Researcher: A lone histidine sits on a loop of our site on holo-[acyl-carrier-protein] synthase, among lysines and hydrophobic side chains. The binder is a nanobody, and both chains are numbered sequentially, without an antibody scheme.

The target is: MIQGIGVDIIKIERIKKAIERSGKGFIDRVFTIGEQNYCLSMKNKFQHFAVRFAAKEAVLKTFGLGWNSISWKSIEVVNDENGSPMVILHGKIKTVSPGKMFISLSHFEEYAIAFVILEKS

The starting nanobody is: QVKLQQSGGGLVQPGGSLRLSCAASESVRNIYIMGWYRQAPGNQRELVATITIGGDTFYADSVKGRFTISRDNAKNTVYLQMNNLEPGDTAVYYCNLGVILRRNDQIDYWGQGTQVTVSS

Computed backbone of the complex, before any changes:
């Protein structure tokens, strides 16, 4: 049964500017080492950072939680063997998660979007 | 079938230290996380510490600064260094290995449990 839906859309330029202004400080606060390694290996690195940022916000929306009480690194986007994105929860939010998450990521021109469904088994 | 072999643990005085180990019985593909949980009698199992395949660590507030999780990728082994132990740390400690099989299938493997007792 679907327990929640979250969507977030963001301008890639917003994330690019945050990274350029704060450098490793912003990156290290928001993204896990695994996420950083993935994004930095890609030619379109800011697009990949932006869609992961949108994914974290979309996940929080499925819980009805704000992100001022949750570490962004507690929500990690990884890719499986087929390249499909998945959400991994860490820390306290992992212990209170009521179910399984499904995620889809996309981009068009200057925007990145993430869509998340929370399903209780 | 993946089996997790735990070692370490035992009886220690308050302020003491212990190191827990957990090794997977075979090479495991698609590990995304390894960690430690604990359960005291009459309580629910609680998260203690986890480490991602990329090296990020997450700790429960009650152990932050005293416990350190680490891993050895070559040996598929995770460690928990427990310093400044307190009577409240007394519990059975369970190793956890998180694996992604396909798409959104996430499977947890659990060790047999190791008793840690901090005598007052």
């Amino acid at each position: 049964m679907i327990q929640g839906i979250g969507v977030d859309i963001i301008k890639i330029e917003r994330i690019k500017k945050a990274i350029e202004r704060s450098g490793k400080g912003f990156i290290d606060r928001v993204f896990t080492i695994g996420e950083q390694n993935y994004c930095l290996s890609m030619k379109n690195k800011f697009q990949h950072f932006a869609v992961r940022f949108a994914a974290k916000e979309a996940v929080l929306k499925t819980f009805g939680l704000g992100w001022n009480s949750i570490s962004w690194k507690s929500i990690e986007v990884v890719n499986d063997e087929n390249g499909s994105p998945m959400v991994i929860l860490h820390g306290k939010i992992k212990t209170v998660s009521p179910g399984k998450m499904f995620i889809s990521l996309s981009h068009f021109e200057e925007y990145a979007i993430a869509f998340v469904i929370l399903e209780k088994s | 079938q993946v089996k997790l072999q735990q070692s370490g643990g035992g009886l220690v005085q308050p302020g003491g230290s212990l190191r827990l180990s957990c090794a997977a019985s075979e090479s495991v593909r698609n590990i995304y996380i390894m960690g430690w949980y604990r359960q005291a009698p009459g309580n629910q199992r609680e998260l203690v510490a986890t480490i991602t395949i990329g090296g990020d660590t997450f700790y429960a507030d009650s152990v932050k600064g005293r416990f350190t999780i680490s891993r050895d990728n070559a040996k598929n082994t995770v460690y928990l260094q427990m310093n400044n132990l307190e009577p409240g740390d007394t519990a059975v400690y369970y190793c956890n290995l998180g694996v992604i099989l396909r798409r959104n299938d996430q499977i947890d493997y659990w060790g047999q449990g190791t008793q840690v007792t901090v005598s007052s």

How do they meet?

Modeller: All structures and binding effects here come from evaluating modelled interfaces, and none is measured. The nanobody's CDR2 lies against that histidine, the target's H90, and nearby K73. CDR3 covers the target's M86, I88 and F102, and CDR1 also reaches I88. Each variant is compared with the parent, the best design so far.

Researcher: What about N to D at position 30 in CDR1, with D to P at 56 in CDR2?

Modeller: Predicted binding is much weaker. In the parent, N30 hydrogen-bonds to the target's E81, which aspartate could repel. D56 rests on the target's T32 and I33, hydrogen-bonds to that isoleucine's backbone and forms a salt bridge with K73. Proline's side chain can make neither polar interaction. The variant has no reliable pose, so these explanations are inferences.

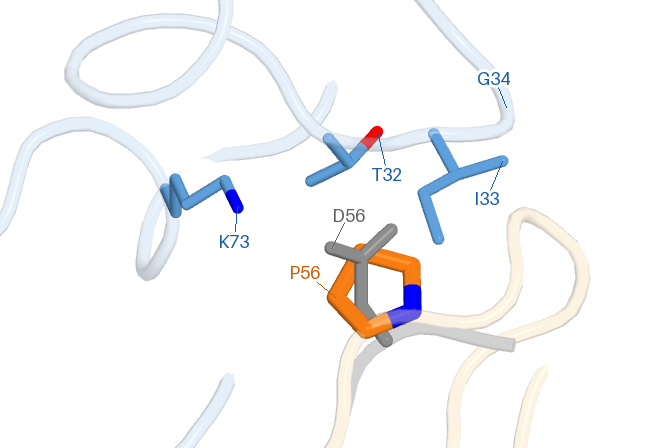
D to P at 56, overlaid on the parent's pose near target T32, I33 and K73, with the old side chain gray, the new one orange and target residues blue. In every panel, a dashed line is a polar contact in that particular model; some don't hold up in repeat predictions, and the text doesn't count them.

Researcher: And F to L at position 58 in CDR2, with I to V at 100 in CDR3?

Modeller: This variant is less likely to bind, by the model. F58 lies against the target's K73 and H90, and the binder's I100 against M86 and I88. Both replacements are smaller and may loosen the packing, though the new placement is uncertain.

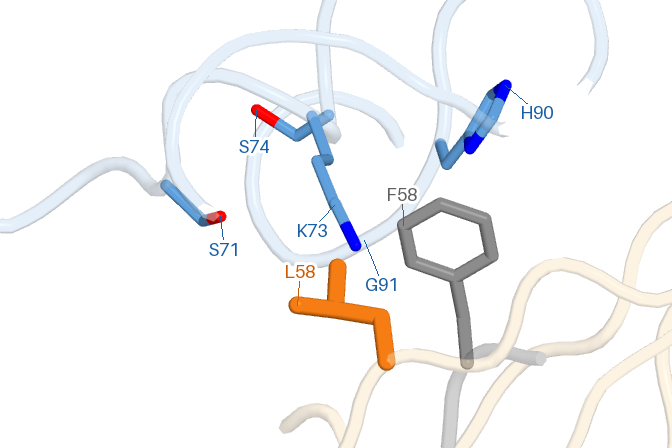
F to L at 58, beside target K73, S74 and H90.

Researcher: What happens with R to K at position 29 in CDR1 and N to L at 104 in CDR3?

Modeller: The predicted effect is strongly negative. R29 has no lasting contact, while N104 touches the target's M86 and F102. Leucine would seem to suit those hydrophobic neighbours, yet no dependable pose emerges. The contacts don't explain this one.

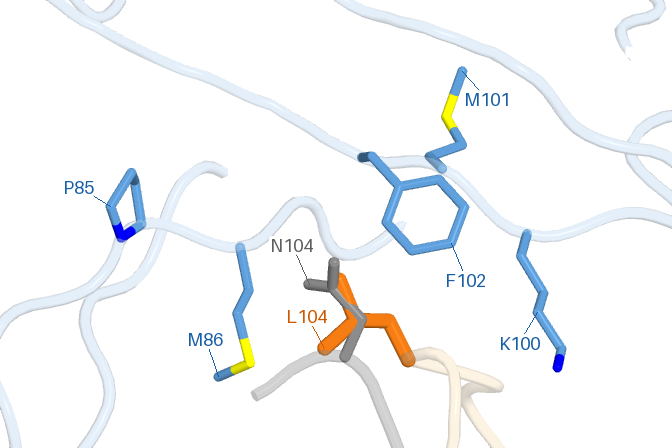
N to L at 104, near target M86, K100 and F102.

Researcher: Within CDR2, how about T to Q at position 52, G to Y at 55 and D to Q at 56?

Modeller: Together they are predicted to impair binding severely. T52 only grazes the target's E76 and H90, and G55 its I33. Larger residues might crowd the loop, and glutamine lacks the charge that pairs D56 with the target's K73. The model cannot place this variant with confidence.

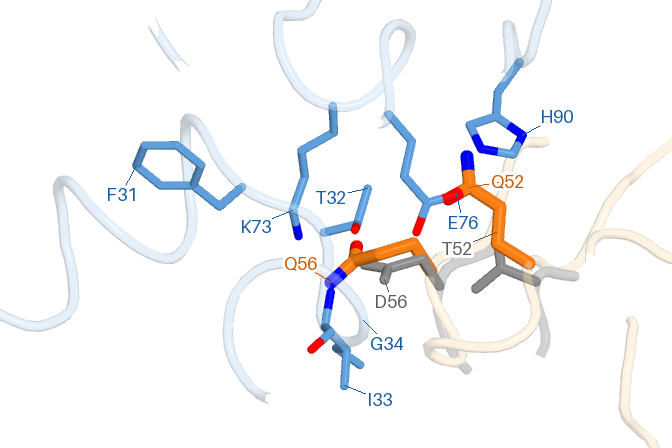
D to Q at 56 and T to Q at 52, overlaid on the parent's pose near target I33, K73, E76 and H90.

Researcher: Take Y to L at position 32 in CDR1, F to L at 58 and D to M at 105 in CDR3.

Modeller: That combination is predicted to be deleterious. It removes the rings that lie on the target's I88 and H90, along with the salt bridge from D105 to the target's K100. With the pose unresolved, any of these losses could be responsible.

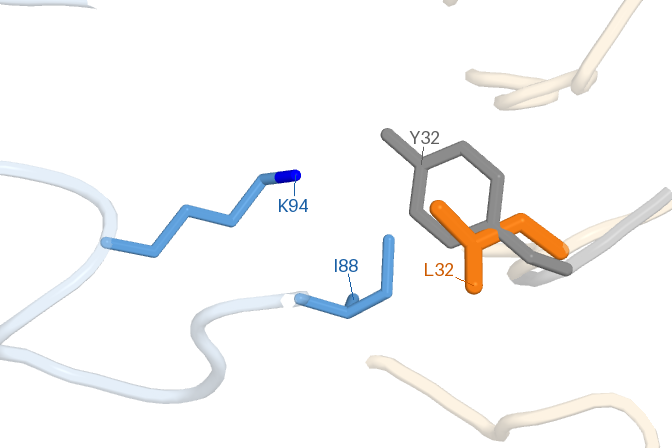
Y to L at 32, overlaid on the parent's pose near target I88 and K94.

Researcher: What of G to L at position 54 in CDR2, with R to Q at 103 in CDR3?

Modeller: By the model, the variant is far less likely to bind. G54 just brushes the target's I33 and G34, and the binder's R103 brushes D80. These light contacts say little about why a convincing pose disappears.

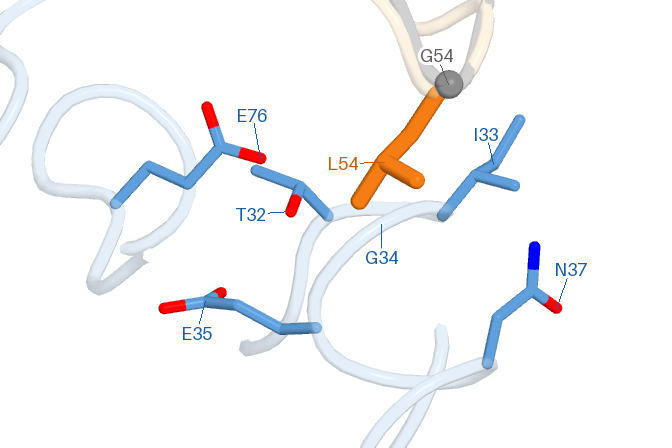
G to L at 54, overlaid on the parent's pose near target I33, G34 and E35.

Researcher: And G to L at position 54 alone?

Modeller: Predicted binding is again much weaker, so this mutation suffices without the change at 103. The pose is uncertain, but leucine may lack room beside the target's helix at I33 and G34. CDR2 may also need a backbone shape that glycine adopts more easily.

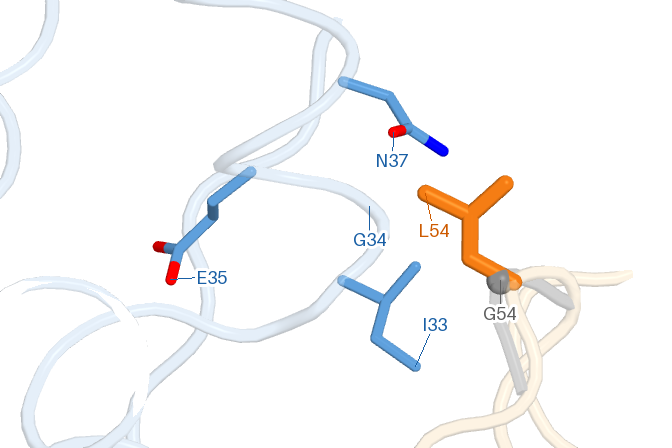
G to L at 54, overlaid on the parent's pose beside target I33, G34 and N37.

Researcher: How does D to G at position 56 fare with R to S at 103?

Modeller: The pair is predicted to be highly deleterious, and its placement is unreliable. Glycine leaves no side chain to meet the target's K73 or the backbone of its I33. Serine probably gives up the faint touch on the target's D80, so the effects can't be separated.

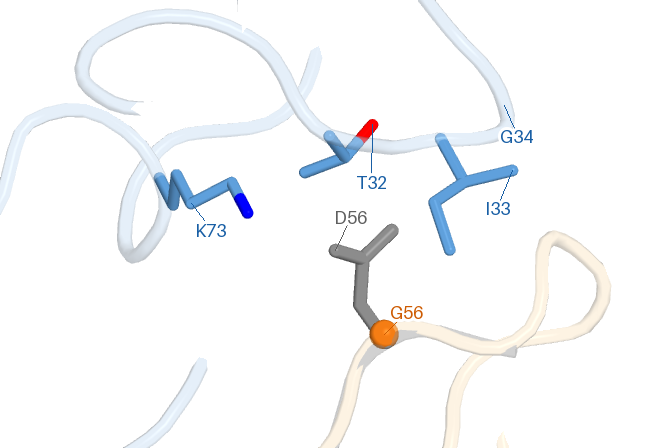
D to G at 56, overlaid on the parent's pose near target T32, I33 and K73.

Researcher: What about D to Q at position 56 with F to Y at 58?

Modeller: The predicted effect is large and negative, with no settled pose. Tyrosine keeps the ring that meets the target's H90 but adds a hydroxyl, while glutamine removes the charge facing K73. I suspect the lost charge, though tyrosine isn't tested alone.

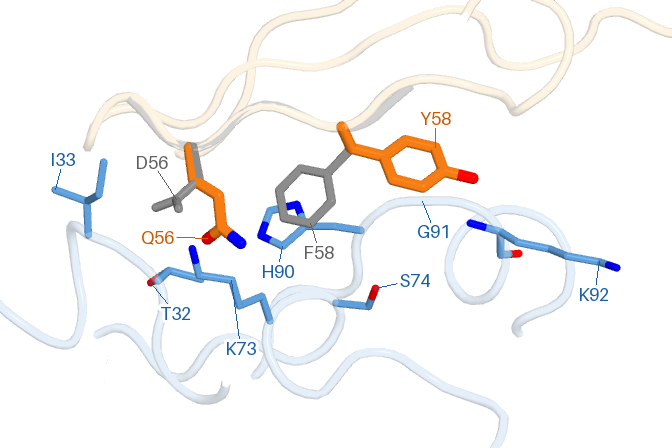
D to Q at 56 and F to Y at 58, overlaid on the parent's pose near target I33, K73 and H90.

Researcher: Then D to A at position 56 by itself?

Modeller: This single mutation is predicted to impair binding greatly, and the pose becomes unreliable. Alanine can neither pair with the target's K73 nor accept a hydrogen bond from its I33 backbone through the side chain. The carboxylate looks like an anchor, which fits every replacement so far.

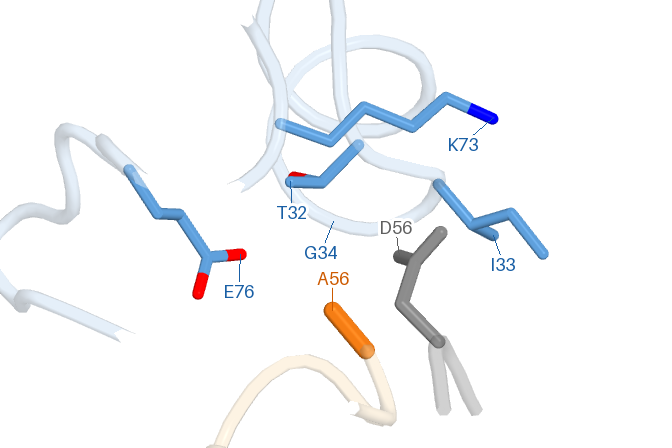
D to A at 56, near target T32, I33 and K73.

Researcher: And F to S at position 58 on its own?

Modeller: Binding is predicted to be far weaker. Phenylalanine offers a broad face to the target's H90 and K73, which small, polar serine cannot supply. No trustworthy pose remains, suggesting that this packing helps seat the nanobody.

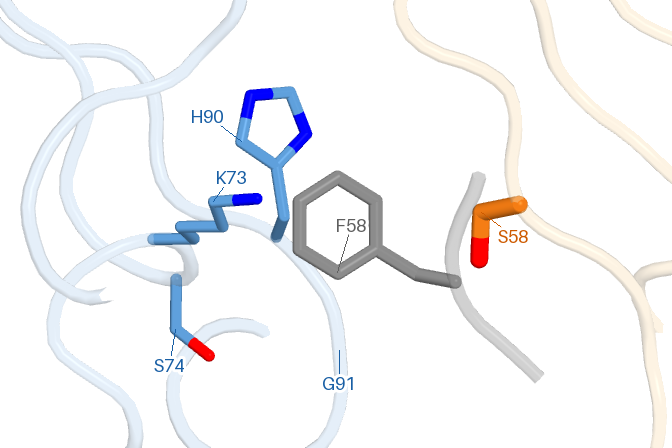
F to S at 58, beside target K73, H90 and G91.

Researcher: Consider T to S at position 52, G to Y at 54 and F to K at 58.

Modeller: The model makes this variant much less likely to bind and gives it no firm placement. Serine trims a marginal contact, tyrosine adds bulk by the target's I33 and G34, and lysine swaps the ring for a positive charge near its K73. Crowding and repulsion are both plausible.

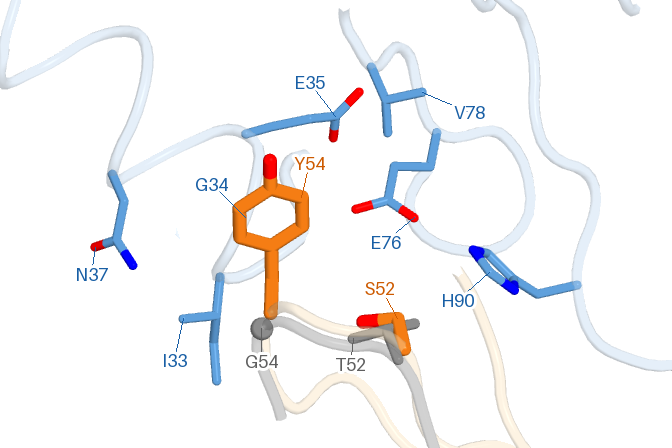
G to Y at 54 and T to S at 52, overlaid on the parent's pose near target I33, G34, E76 and H90.

Researcher: What about Y to M at position 32, with G to N at 98 in CDR3?

Modeller: Predicted binding is stronger, and this variant becomes the parent. Where Y32 lies on the target's I88, flexible M32 meets V78, and the binder's I33 now packs against I88. Position 98 makes no steady contact before or after. Rearranged hydrophobic packing may help, but neither mutation can be credited alone.

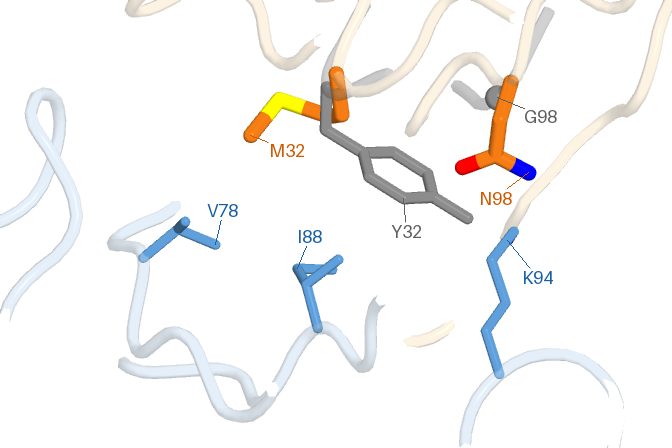
Y to M at 32 and G to N at 98, near target V78, I88 and K94.

Researcher: On that parent, how about G to M at position 54, D to Y at 56 and N to Y at 104?

Modeller: They are predicted to be very deleterious, leaving no credible pose. The variant adds bulk beside the target's I33, loses the salt bridge to K73 and enlarges N104, which now rests on the target's K100. The CDR2 mutations echo earlier losses. The parent stays.

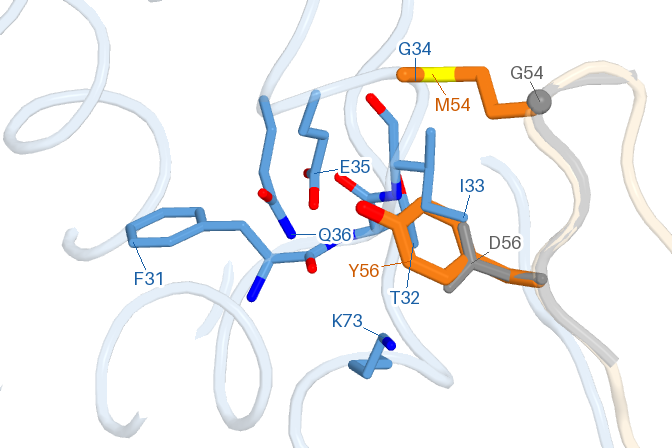
D to Y at 56 and G to M at 54, overlaid on the parent's pose near target I33, G34 and K73.

Researcher: And I to E at position 33 in the binder's CDR1?

Modeller: The predicted effect is strongly positive, and the mutation is carried forward. Isoleucine only packs against the target's I88 and H90. Glutamate keeps the H90 packing, hydrogen-bonds to it and forms a salt bridge with K94, so this spot apparently suits an acid better. Elsewhere, the binder's T52 settles onto H90, F58 onto S74 and I100 onto I88, while M32 leaves V78.

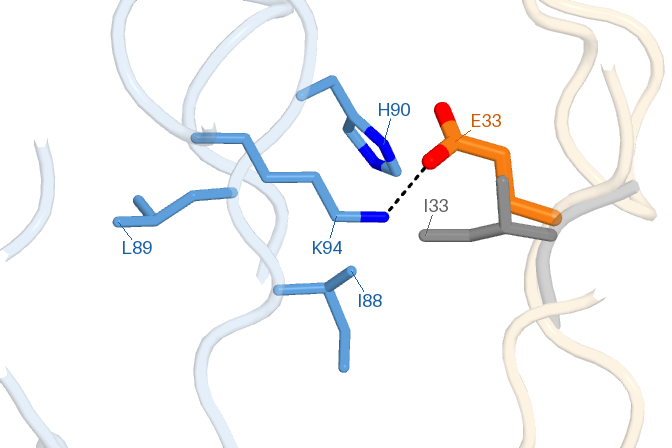
I to E at 33, near target I88, H90 and K94.

Researcher: What about M back to Y at position 32, with L to V at 101 and Q to V at 106, both in CDR3?

Modeller: The set is predicted to improve binding and is kept. Tyrosine packs on the target's I88, which methionine only skims. Position 101 has no steady contact either way, and 106 shifts its light touch from the target's V87 and I88 to M86. The binder's N98 now hydrogen-bonds to K94, R103 to the P85 backbone, and N104's backbone to the target's K100, while I100 leaves I88. The valines may reshape CDR3, but no mutation is isolated.

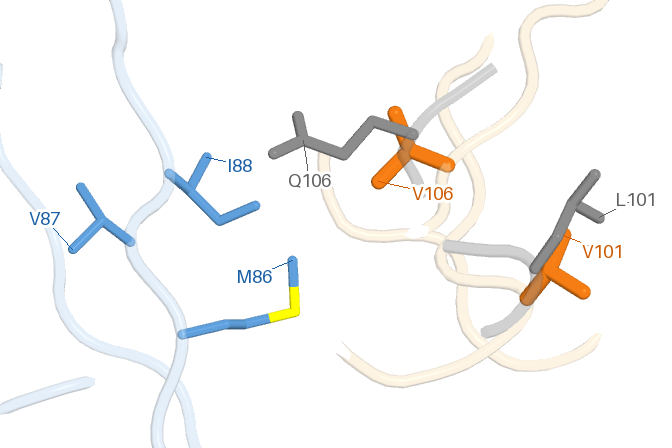
Q to V at 106 and L to V at 101, near target M86, V87 and I88.

Researcher: Which design is best overall?

Modeller: That one, with a confidently modelled interface and much stronger predicted binding than the start. It carries E33, N98, V101 and V106, with Y32 restored.

Its sequence is: QVKLQQSGGGLVQPGGSLRLSCAASESVRNIYEMGWYRQAPGNQRELVATITIGGDTFYADSVKGRFTISRDNAKNTVYLQMNNLEPGDTAVYYCNLNVIVRRNDVIDYWGQGTQVTVSS

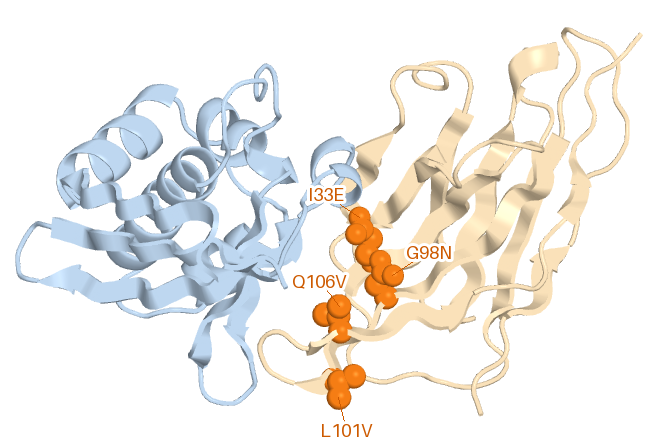
The final complex, with the target pale blue, the binder pale orange and side chains that differ from the start as orange spheres.

Researcher: So what does this target want from a binder?

Modeller: The predictions favor acids facing its lysines: binder D56 at K73, and E33 at K94 and H90. They also favor phenylalanine at binder position 58, against H90 and K73, and glycine at 54 beside the helix. Single mutations support each of these.

Less certain is the surrounding support. The binder's Y32 and I100 cover the target's hydrophobic I88 and M86, framework L47 meets G91 and T95, and Y37 and N98 hydrogen-bond to K94. In CDR3, R103 bonds to the target's backbone and N104 lies on F102.

On these predictions, avoid removing the acid at 56, shrinking the ring at 58, adding bulk at 54 or returning 33 to isoleucine.